# A nanobody against an archaeal PqqD family protein

A phenylalanine on a loop is the landmark of the site considered here, on a PqqD family protein from Candidatus Altarchaeota. Beside it lie helical surfaces and loops bearing charged side chains. All structures were computed, and every change in binding reflects a model's assessment of the predicted interface, with nothing measured.

Target sequence: MICPKAKGINKKSTGFKPVLVNDNEKAFIVDPKVFIVWSLCNGKNTIDDIRHKLEHKLGLGKKERIDVNILDVLSSLERIGLIEDQKLPAAT

Starting nanobody: QVQLQQSGGGLVQAGGSLRLSCAASGRTSGIFEMGWFRQAPGKEREFVGGITWVLGRTTYADSVRGRFTISRDDAKATVYLQMNSLKPEDTAVYYCATYLLNLRSPGSGGKIIWGQGTQVTVSS

Structure prediction before any mutation:
């Protein structure tokens, strides 16, 4: 059971452009869907918890799904030092 | 479609307080962030502050930090701007804005929806 934990900080930005800064002070402008996933990586949420909370907080009905591959997002975040190393499973 | 309806505003003396409201109506699923911008005469529209819908995290421009507070009511899809310790330089038209995600796009794809604007005038 994998519970991703975020690293880095959310830098203040102007006009709805999420910026994350990793522990090496490198800044990244990230997709809002990526930002929401990152912000839910508290070390206590499973991947299923992250999807459920994302869809619920965006006000999606039970038949609505947001088009996002959470494992791909987590792998990308890990590569740029924005979550702790998790040895994520293959995305298939 | 989403529509934003603003209320509040008006004339207040320096040091006073005002509260602005912005209600979203229509299909409101996919709100990423709601926030406030302002535009004084002859100046560019500037960011005042915002709140992300998923986590409720607030961000403020330096010029208003400590004086302005953003809050929300999820049931009403409404965001509020509490403005305290108002100064004459806070005089502006205040615009509510929301960033809506395109839920069916694999990328970020989204758009900003603007409210109609509300005048705030702070007299010395």
């Amino acid at each position: 059971m994998i519970c991703p934990k975020a690293k880095g900080i959310n830098k203040k930005s102007t006009g709805f452009k999420p910026v994350l800064v990793n522990d090496n002070e490198k800044a990244f402008i990230v997709d809002p869907k990526v930002f929401i996933v990152w912000s839910l990586c508290n070390g206590k949420n499973t991947i299923d918890d992250i999807r459920h909370k994302l869809e619920h907080k965006l006000g999606l009905g039970k038949k609505e799904r947001i088009d996002v591959n959470i494992l791909d997002v987590l792998s990308s975040l890990e590569r740029i030092g924005l979550i702790e190393d998790q040895k994520l499973p293959a995305a298939t | 479609q989403v529509q934003l309806q603003q209320s509040g505003g008006g004339l207040v003396q320096a040091g006073g307080s005002l509260r602005l409201s912005c209600a979203a109506s229509g299909r409101t699923s996919g709100i990423f962030e709601m926030g406030w911008f302002r535009q004084a005469p002859g100046k560019e529209r500037e960011f005042v502050g915002g709140i992300t819908w998923v986590l409720g995290r607030t961000t403020y421009a330096d010029s208003v930090r400590g004086r302005f507070t953003i809050s929300r009511d999820d049931a009403k899809a409404t965001v509020y701007l509490q403005m305290n310790s108002l100064k004459p330089e806070d005089t502006a038209v205040y615009y509510c804005a929301t960033y809506l995600l395109n839920l069916r796009s694999p990328g970020s794809g989204g758009k900003i929806i603007w409210g109609q604007g509300t005048q705030v005038t702070v007299s010395s």

Residues are numbered sequentially along each chain, without an antibody numbering scheme. Mutations always refer to the nanobody, and each round was built on and compared with the best design so far.

## The Phe16 loop and its neighbors

In round 1, Glu33Ala/Arg57Gln was predicted to bind better and was kept. In CDR1, Ala33 packed against target Phe16 as the glutamate had. In CDR2, Arg57 had rested on target Asn10, whereas glutamine only grazed Asn10 and Phe35. Removing a charge beside the aromatic ring may have helped, as may removing a positive charge near target Lys12.

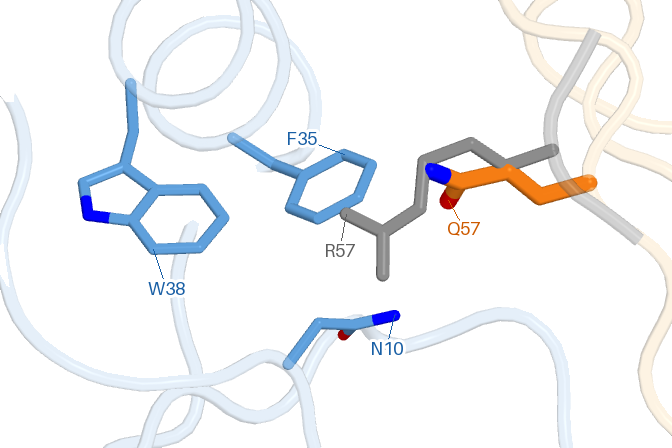
Arg57Gln near target Asn10, Phe35 and Trp38, with the old side chain gray, the new one orange and target residues blue. Here and below, any dashes link polar atoms that lie close in one sampled model; a bond that most other predictions lack is treated as absent in the text.

Round 2, Thr98Leu/Tyr99Lys, left predicted binding essentially unchanged and was not kept. CDR3 position 98 barely reached target Phe16 with either side chain. Tyr99 had packed on target Phe16 and Pro32, and lysine retained only Phe16, perhaps using its hydrocarbon stem in place of the ring.

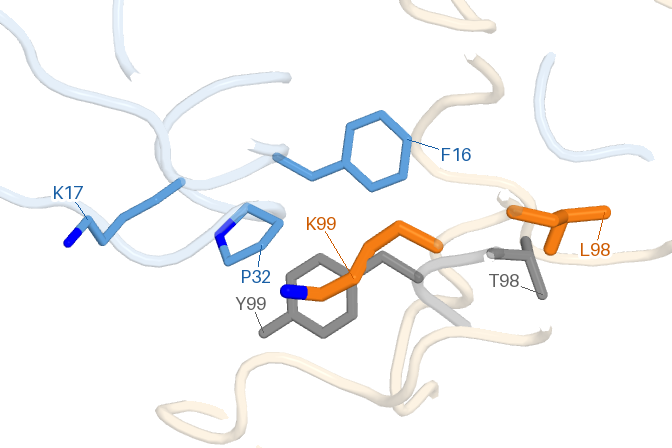
Thr98Leu/Tyr99Lys with target Phe16, Lys17 and Pro32.

Phe32Pro/Tyr99His, in round 3, was expected to be a much weaker binder. The model could not place it reliably, so its contacts are unknown. Nanobody Phe32 had covered a hydrophobic patch of target Pro18, Pro32, Phe35 and Ile36. Proline would cover less and constrain CDR1, although the histidine may also have contributed.

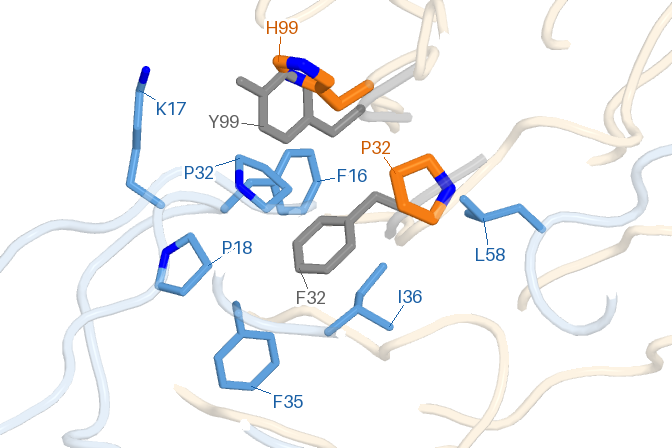
Phe32Pro/Tyr99His laid onto the earlier design's pose, near target Phe16, Pro18, Pro32, Phe35 and Ile36.

Round 4 introduced Gly30Phe/Tyr99Lys, and predicted binding fell sharply. Again no dependable pose emerged. Since Lys99 had been tolerated in round 2, suspicion fell on position 30. Glycine there formed a backbone-to-backbone hydrogen bond with target Leu58, a close approach that may leave no room for a ring.

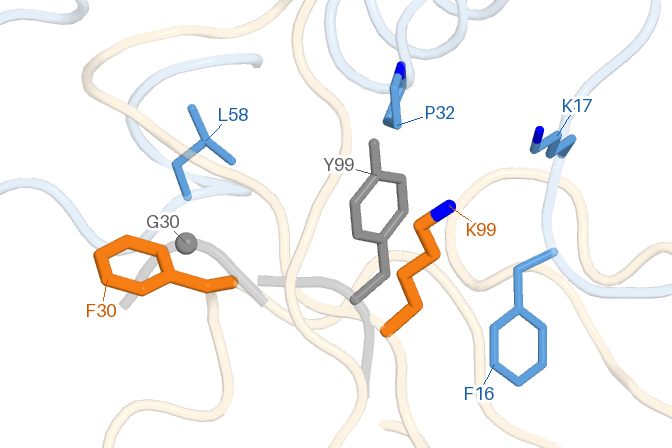
Gly30Phe/Tyr99Lys with target Phe16, Lys17, Pro32 and Leu58.

## CDR3 and the Asp67 loop

In round 5, Tyr99Ile/Leu103Ile was computed to be unfavorable. Ile99 kept target Phe16 but lost Pro32, as the tolerated lysine had. Ile103 preserved the leucine's packing on target Leu60 and Ile66 and its backbone hydrogen bond with Asp67. The contacts therefore did not explain the decline, though branching next to the backbone might fit either position poorly.

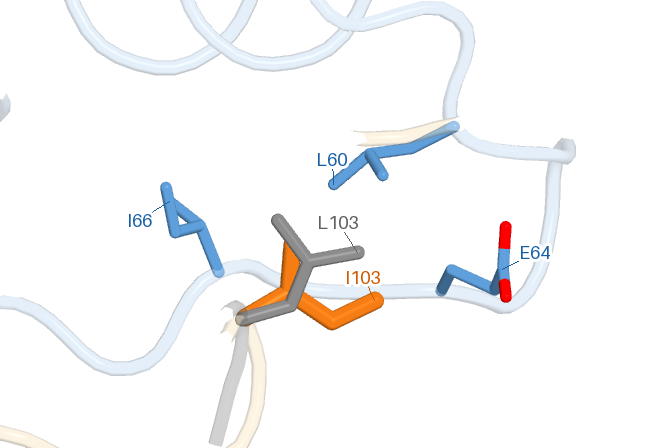
Leu103Ile beside target Leu60, Glu64 and Ile66.

Round 6, Thr52Ile/Thr58Ile/Arg104Gly, improved predicted binding and was carried forward. Neither CDR2 threonine had made steady contact, and Ile52 and Ile58 only brushed target Phe35 and Lys12, respectively. Position 104 stayed at the fringe of target Asp67. Elsewhere, nanobody Ser29 gained packing on target Leu60, and Gln57 a hydrogen bond to target Asn10. The benefit may thus have been indirect, arising from how the loops settled.

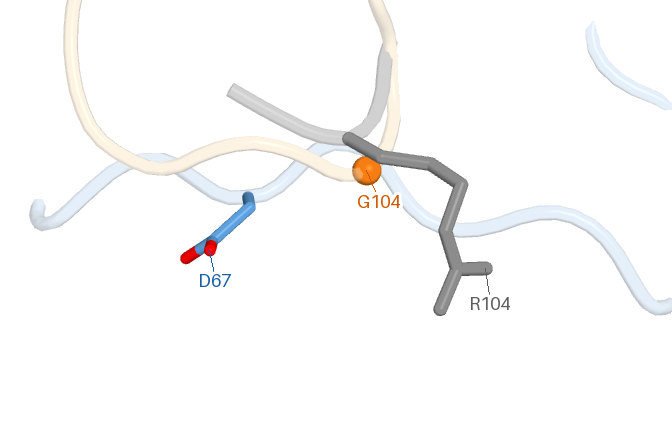
Arg104Gly beside target Asp67.

## The helical patch around Pro32

Round 7 tested Phe32Tyr/Gly35Ser/Tyr99Trp, which was predicted to bind far worse. Tyr32 held target Pro32, Phe35 and Ile36 but lost Pro18. Ser35 pressed on target Phe16, which glycine had hardly touched, and Trp99 added target Lys17 to the tyrosine's contacts. Meanwhile, framework Phe47 and CDR2 Thr59 lost target Gly15 and Lys12, respectively. Together, the larger side chains may have displaced the Phe16 loop.

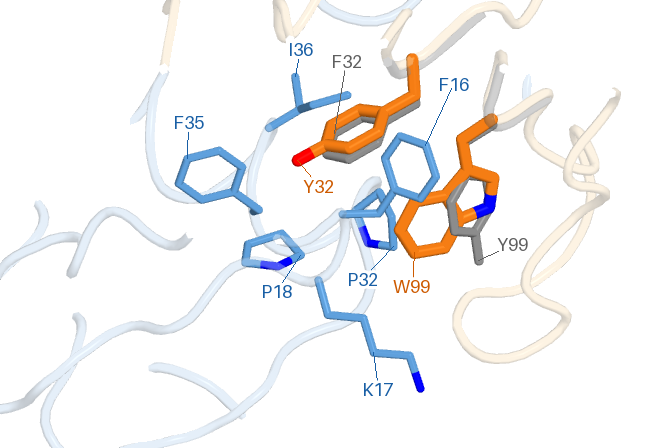
Phe32Tyr/Tyr99Trp with target Phe16, Lys17, Pro18, Pro32, Phe35 and Ile36.

Phe32Met/Gly104Ser made little difference to predicted binding in round 8 and was set aside. Methionine packed on target Pro32 and Lys33, giving up Pro18, Phe35 and Ile36, while Ser104 lost the glycine's faint contact with target Asp67. Nanobody Ile52 and Leu55 gained packing on target Phe35 and Ile36, respectively, so neighboring hydrophobic residues may have compensated for the missing ring.

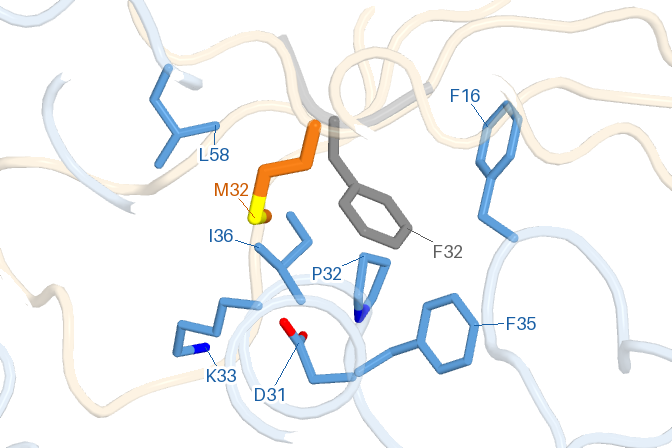
Phe32Met with target Pro32, Lys33, Phe35 and Ile36.

## The polar edge at Asp31 and Lys33

Round 9, Ser105Gln/Ser108Ile/Ile112Thr, was expected to give a weaker binder. Each of these CDR3 positions lost an interaction. Ser105 had made a backbone hydrogen bond to target Lys33, whereas glutamine merely skimmed Asp67. Ser108 had packed on target Asp31, which isoleucine barely reached, and Thr112 lost the isoleucine's packing on target Phe16. Any of these losses could have mattered.

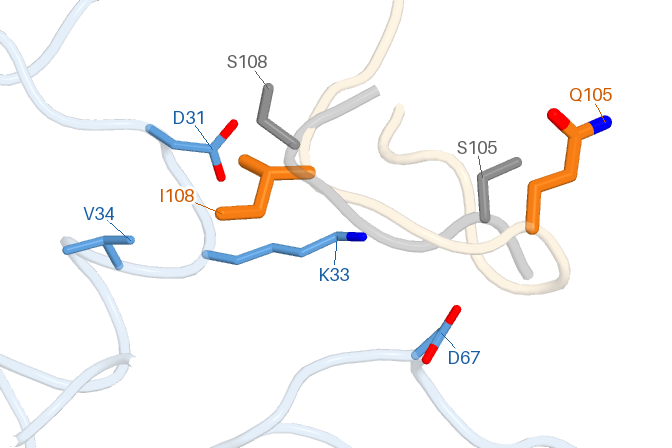
Ser105Gln/Ser108Ile with target Asp31, Lys33, Val34 and Asp67.

In round 10, Pro106Ser/Gly109Ser was computed to be favorable and joined the design. Pro106 had only grazed target Asp67, and its replacement made no steady contact. Ser109 formed a hydrogen bond to target Asp31 where glycine had made none, a natural pairing of hydroxyl and carboxylate. Nanobody Ser105 also switched its backbone hydrogen bond from target Lys33 to Asp67, perhaps because removing proline freed the loop.

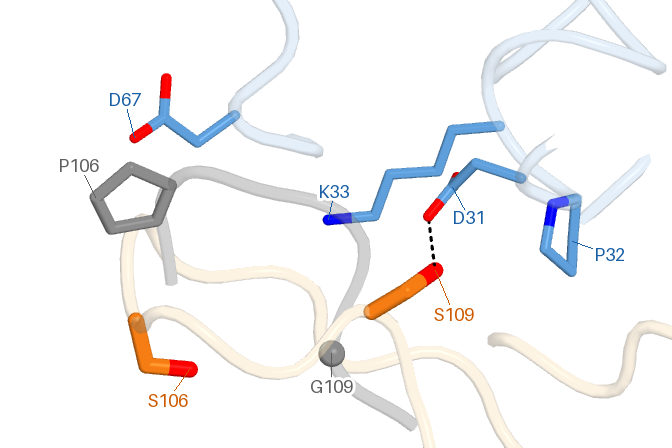
Pro106Ser/Gly109Ser with target Asp31, Pro32, Lys33 and Asp67.

## The surfaces around Leu58 and Asn10

With Phe32Ile/Leu101Trp/Ser109Ala in round 11, predicted binding was greatly reduced. Ile32 left the hydrophobic patch and packed only on target Lys33, and Ala109 lost the hydrogen bond to target Asp31. In CDR3, Leu101 had rested on target Pro32 and Leu58. Tryptophan instead reached Lys33, Leu54, Leu58, Ile66 and Val68 and hydrogen-bonded to Asp67. This wider reach did not rescue the combination, and may have disturbed the fit of CDR1.

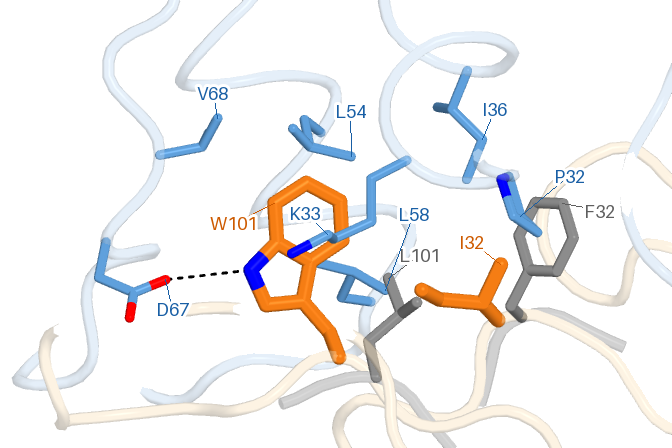
Phe32Ile/Leu101Trp with target Pro32, Lys33, Leu54, Leu58, Asp67 and Val68.

Round 12, Ser29Gly/Gly30Ala, was predicted to bind much worse. Ser29 had packed on target Leu60 and hydrogen-bonded to Glu64, and glycine did neither. Ala30 lost the backbone hydrogen bond with target Leu58, and nanobody Ser105 lost its own to target Asp67. As in round 4, a side chain at position 30 may have obstructed a close approach, although losing the serine could also explain the result.

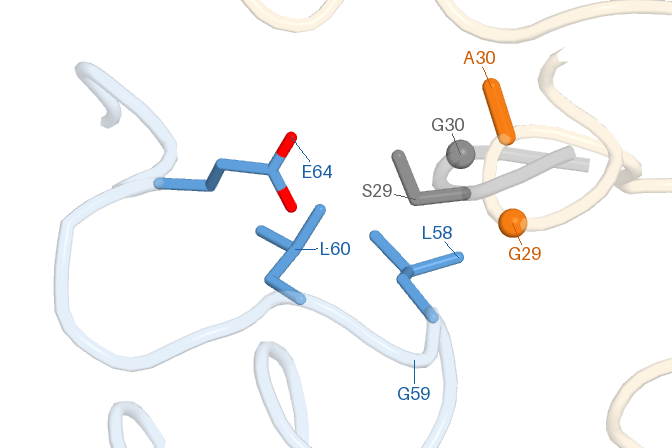
Ser29Gly/Gly30Ala with target Leu58, Gly59, Leu60 and Glu64.

Gly35Thr/Val54Ile/Gly104Ile, in round 13, was computed to be strongly unfavorable. In CDR2, Ile54 retained the valine's packing on target Ile36, Lys57 and Leu58 but lost the backbone hydrogen bond to Lys57. That bond had also vanished in round 8 with little effect. Thr35 pressed on target Phe16, echoing round 7, and Ile104 stayed peripheral while neighboring Ser105 released target Asp67. Replacing the glycines may have crowded Phe16 or stiffened CDR3.

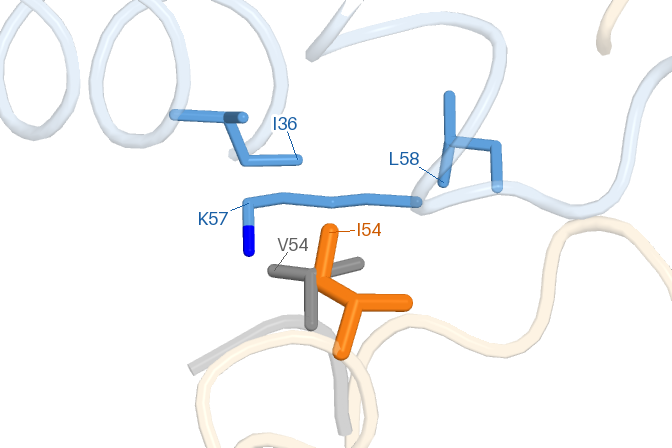
Val54Ile with target Ile36, Lys57 and Leu58.

Round 14 combined Leu55Gly/Ile58Thr/Leu101Trp and was expected to yield a far weaker binder. Its position on the target was uncertain. Glycine removed a side chain that had packed on target Phe35 and Ser39, while nanobody Ile58 had had no steady contact to lose. Trp101 had now appeared in two heavy predicted losses, though never alone.

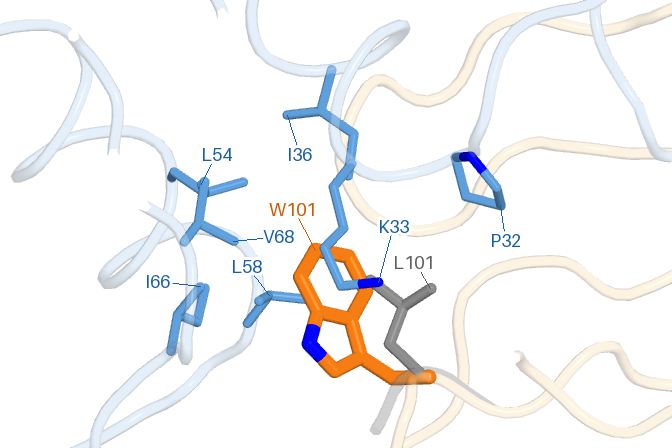
Leu101Trp with target Pro32, Lys33, Ile36, Leu54, Leu58, Ile66 and Val68.

In round 15, Gln57Glu/Thr98Met was expected to give a stronger binder and was adopted. Glutamate kept the glutamine's hydrogen bond to target Asn10 and added packing on Lys12. Met98, like threonine, scarcely touched target Phe16. A negative charge beside the lysine offers a plausible explanation, although no salt bridge was seen and the methionine's share was not isolated.

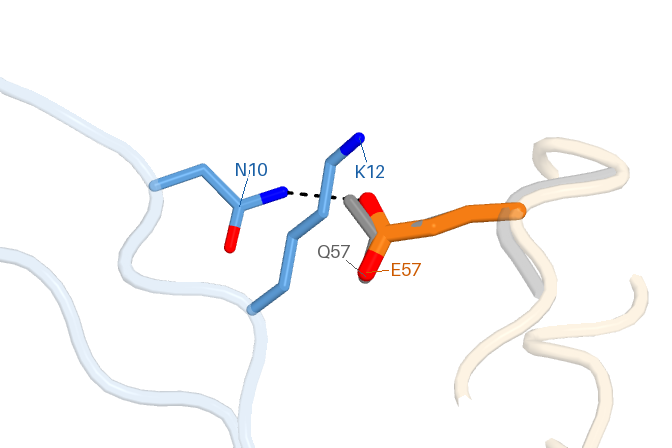
Gln57Glu with target Asn10 and Lys12.

Predicted binding dropped steeply with Gly30Gln/Leu101Arg in round 16. No reliable complex was obtained. Both original residues had contacted target Leu58, Gly30 through its backbone and Leu101 through hydrophobic packing. Glutamine may have blocked the former, while arginine would bring positive charge to a nonpolar spot near target Lys33.

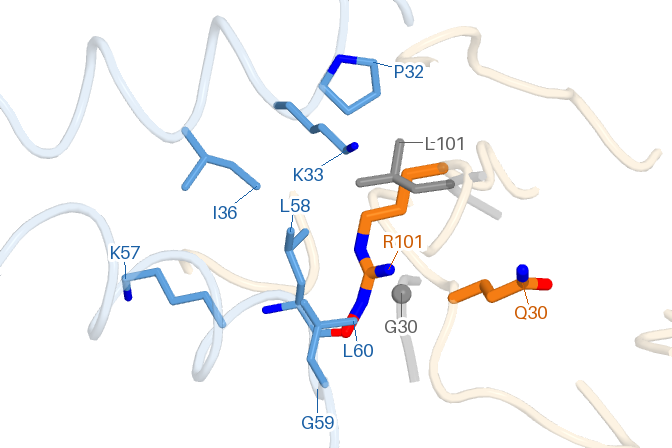
Gly30Gln/Leu101Arg with target Pro32, Lys33, Lys57 and Leu58.

Round 17, Ile52Pro/Ser109Gly, was predicted to bind far worse. Gly109 still hydrogen-bonded to target Asp31, now through its backbone. Pro52 lost a marginal contact with target Phe35, and the effects seemed to spread along CDR2: Val54 left target Leu58, Leu55 left Phe35, and Glu57 traded its Asn10 hydrogen bond for a salt bridge with Lys12. Proline may have distorted the loop, and the new salt bridge was not enough to compensate.

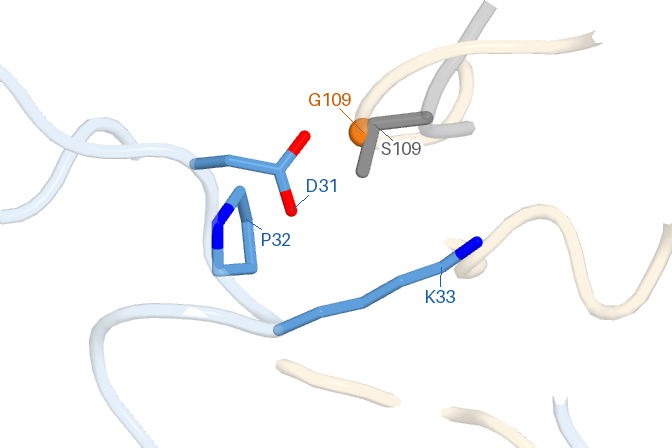
Ser109Gly with target Asp31, Pro32 and Lys33.

## The whole interface

The best design overall came from round 15 and carried Glu33Ala/Thr52Ile/Arg57Glu/Thr58Ile/Thr98Met/Arg104Gly/Pro106Ser/Gly109Ser. It was predicted to bind far better than the starting nanobody, with a confidently modelled interface.

Final nanobody: QVQLQQSGGGLVQAGGSLRLSCAASGRTSGIFAMGWFRQAPGKEREFVGGIIWVLGEITYADSVRGRFTISRDDAKATVYLQMNSLKPEDTAVYYCAMYLLNLGSSGSSGKIIWGQGTQVTVSS

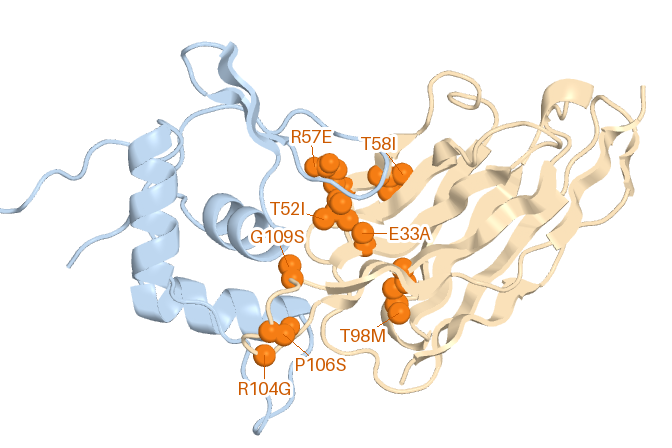
The final complex, with the target pale blue, the nanobody pale orange and side chains that differ from the start as orange spheres.

The predictions favor a nonpolar cradle for target Phe16, formed by nanobody Ala33, Phe37, Phe47, Ala97 and Tyr99, with glycine retained at position 35. They also favor hydrophobic side chains of the original size across the helices and adjoining loop: Phe32, Val54, Leu55, Leu101 and Leu103. Methionine at 32 and lysine at 99 were tolerated in the combinations tried.

At the rim, the predictions favor matched polar groups: Glu57 beside target Asn10 and Lys12, Ser29 by Glu64, Ser105 by Asp67 and Ser109 by Asp31. Backbone hydrogen bonds from nanobody Gly30 to target Leu58 and from Leu103 to target Asp67 complete the fit.

Because mutations always came in groups, the cautions remain inferences. The predictions argue against any side chain at position 30, added bulk at 35, tryptophan or arginine at 101, and proline at 32 or 52.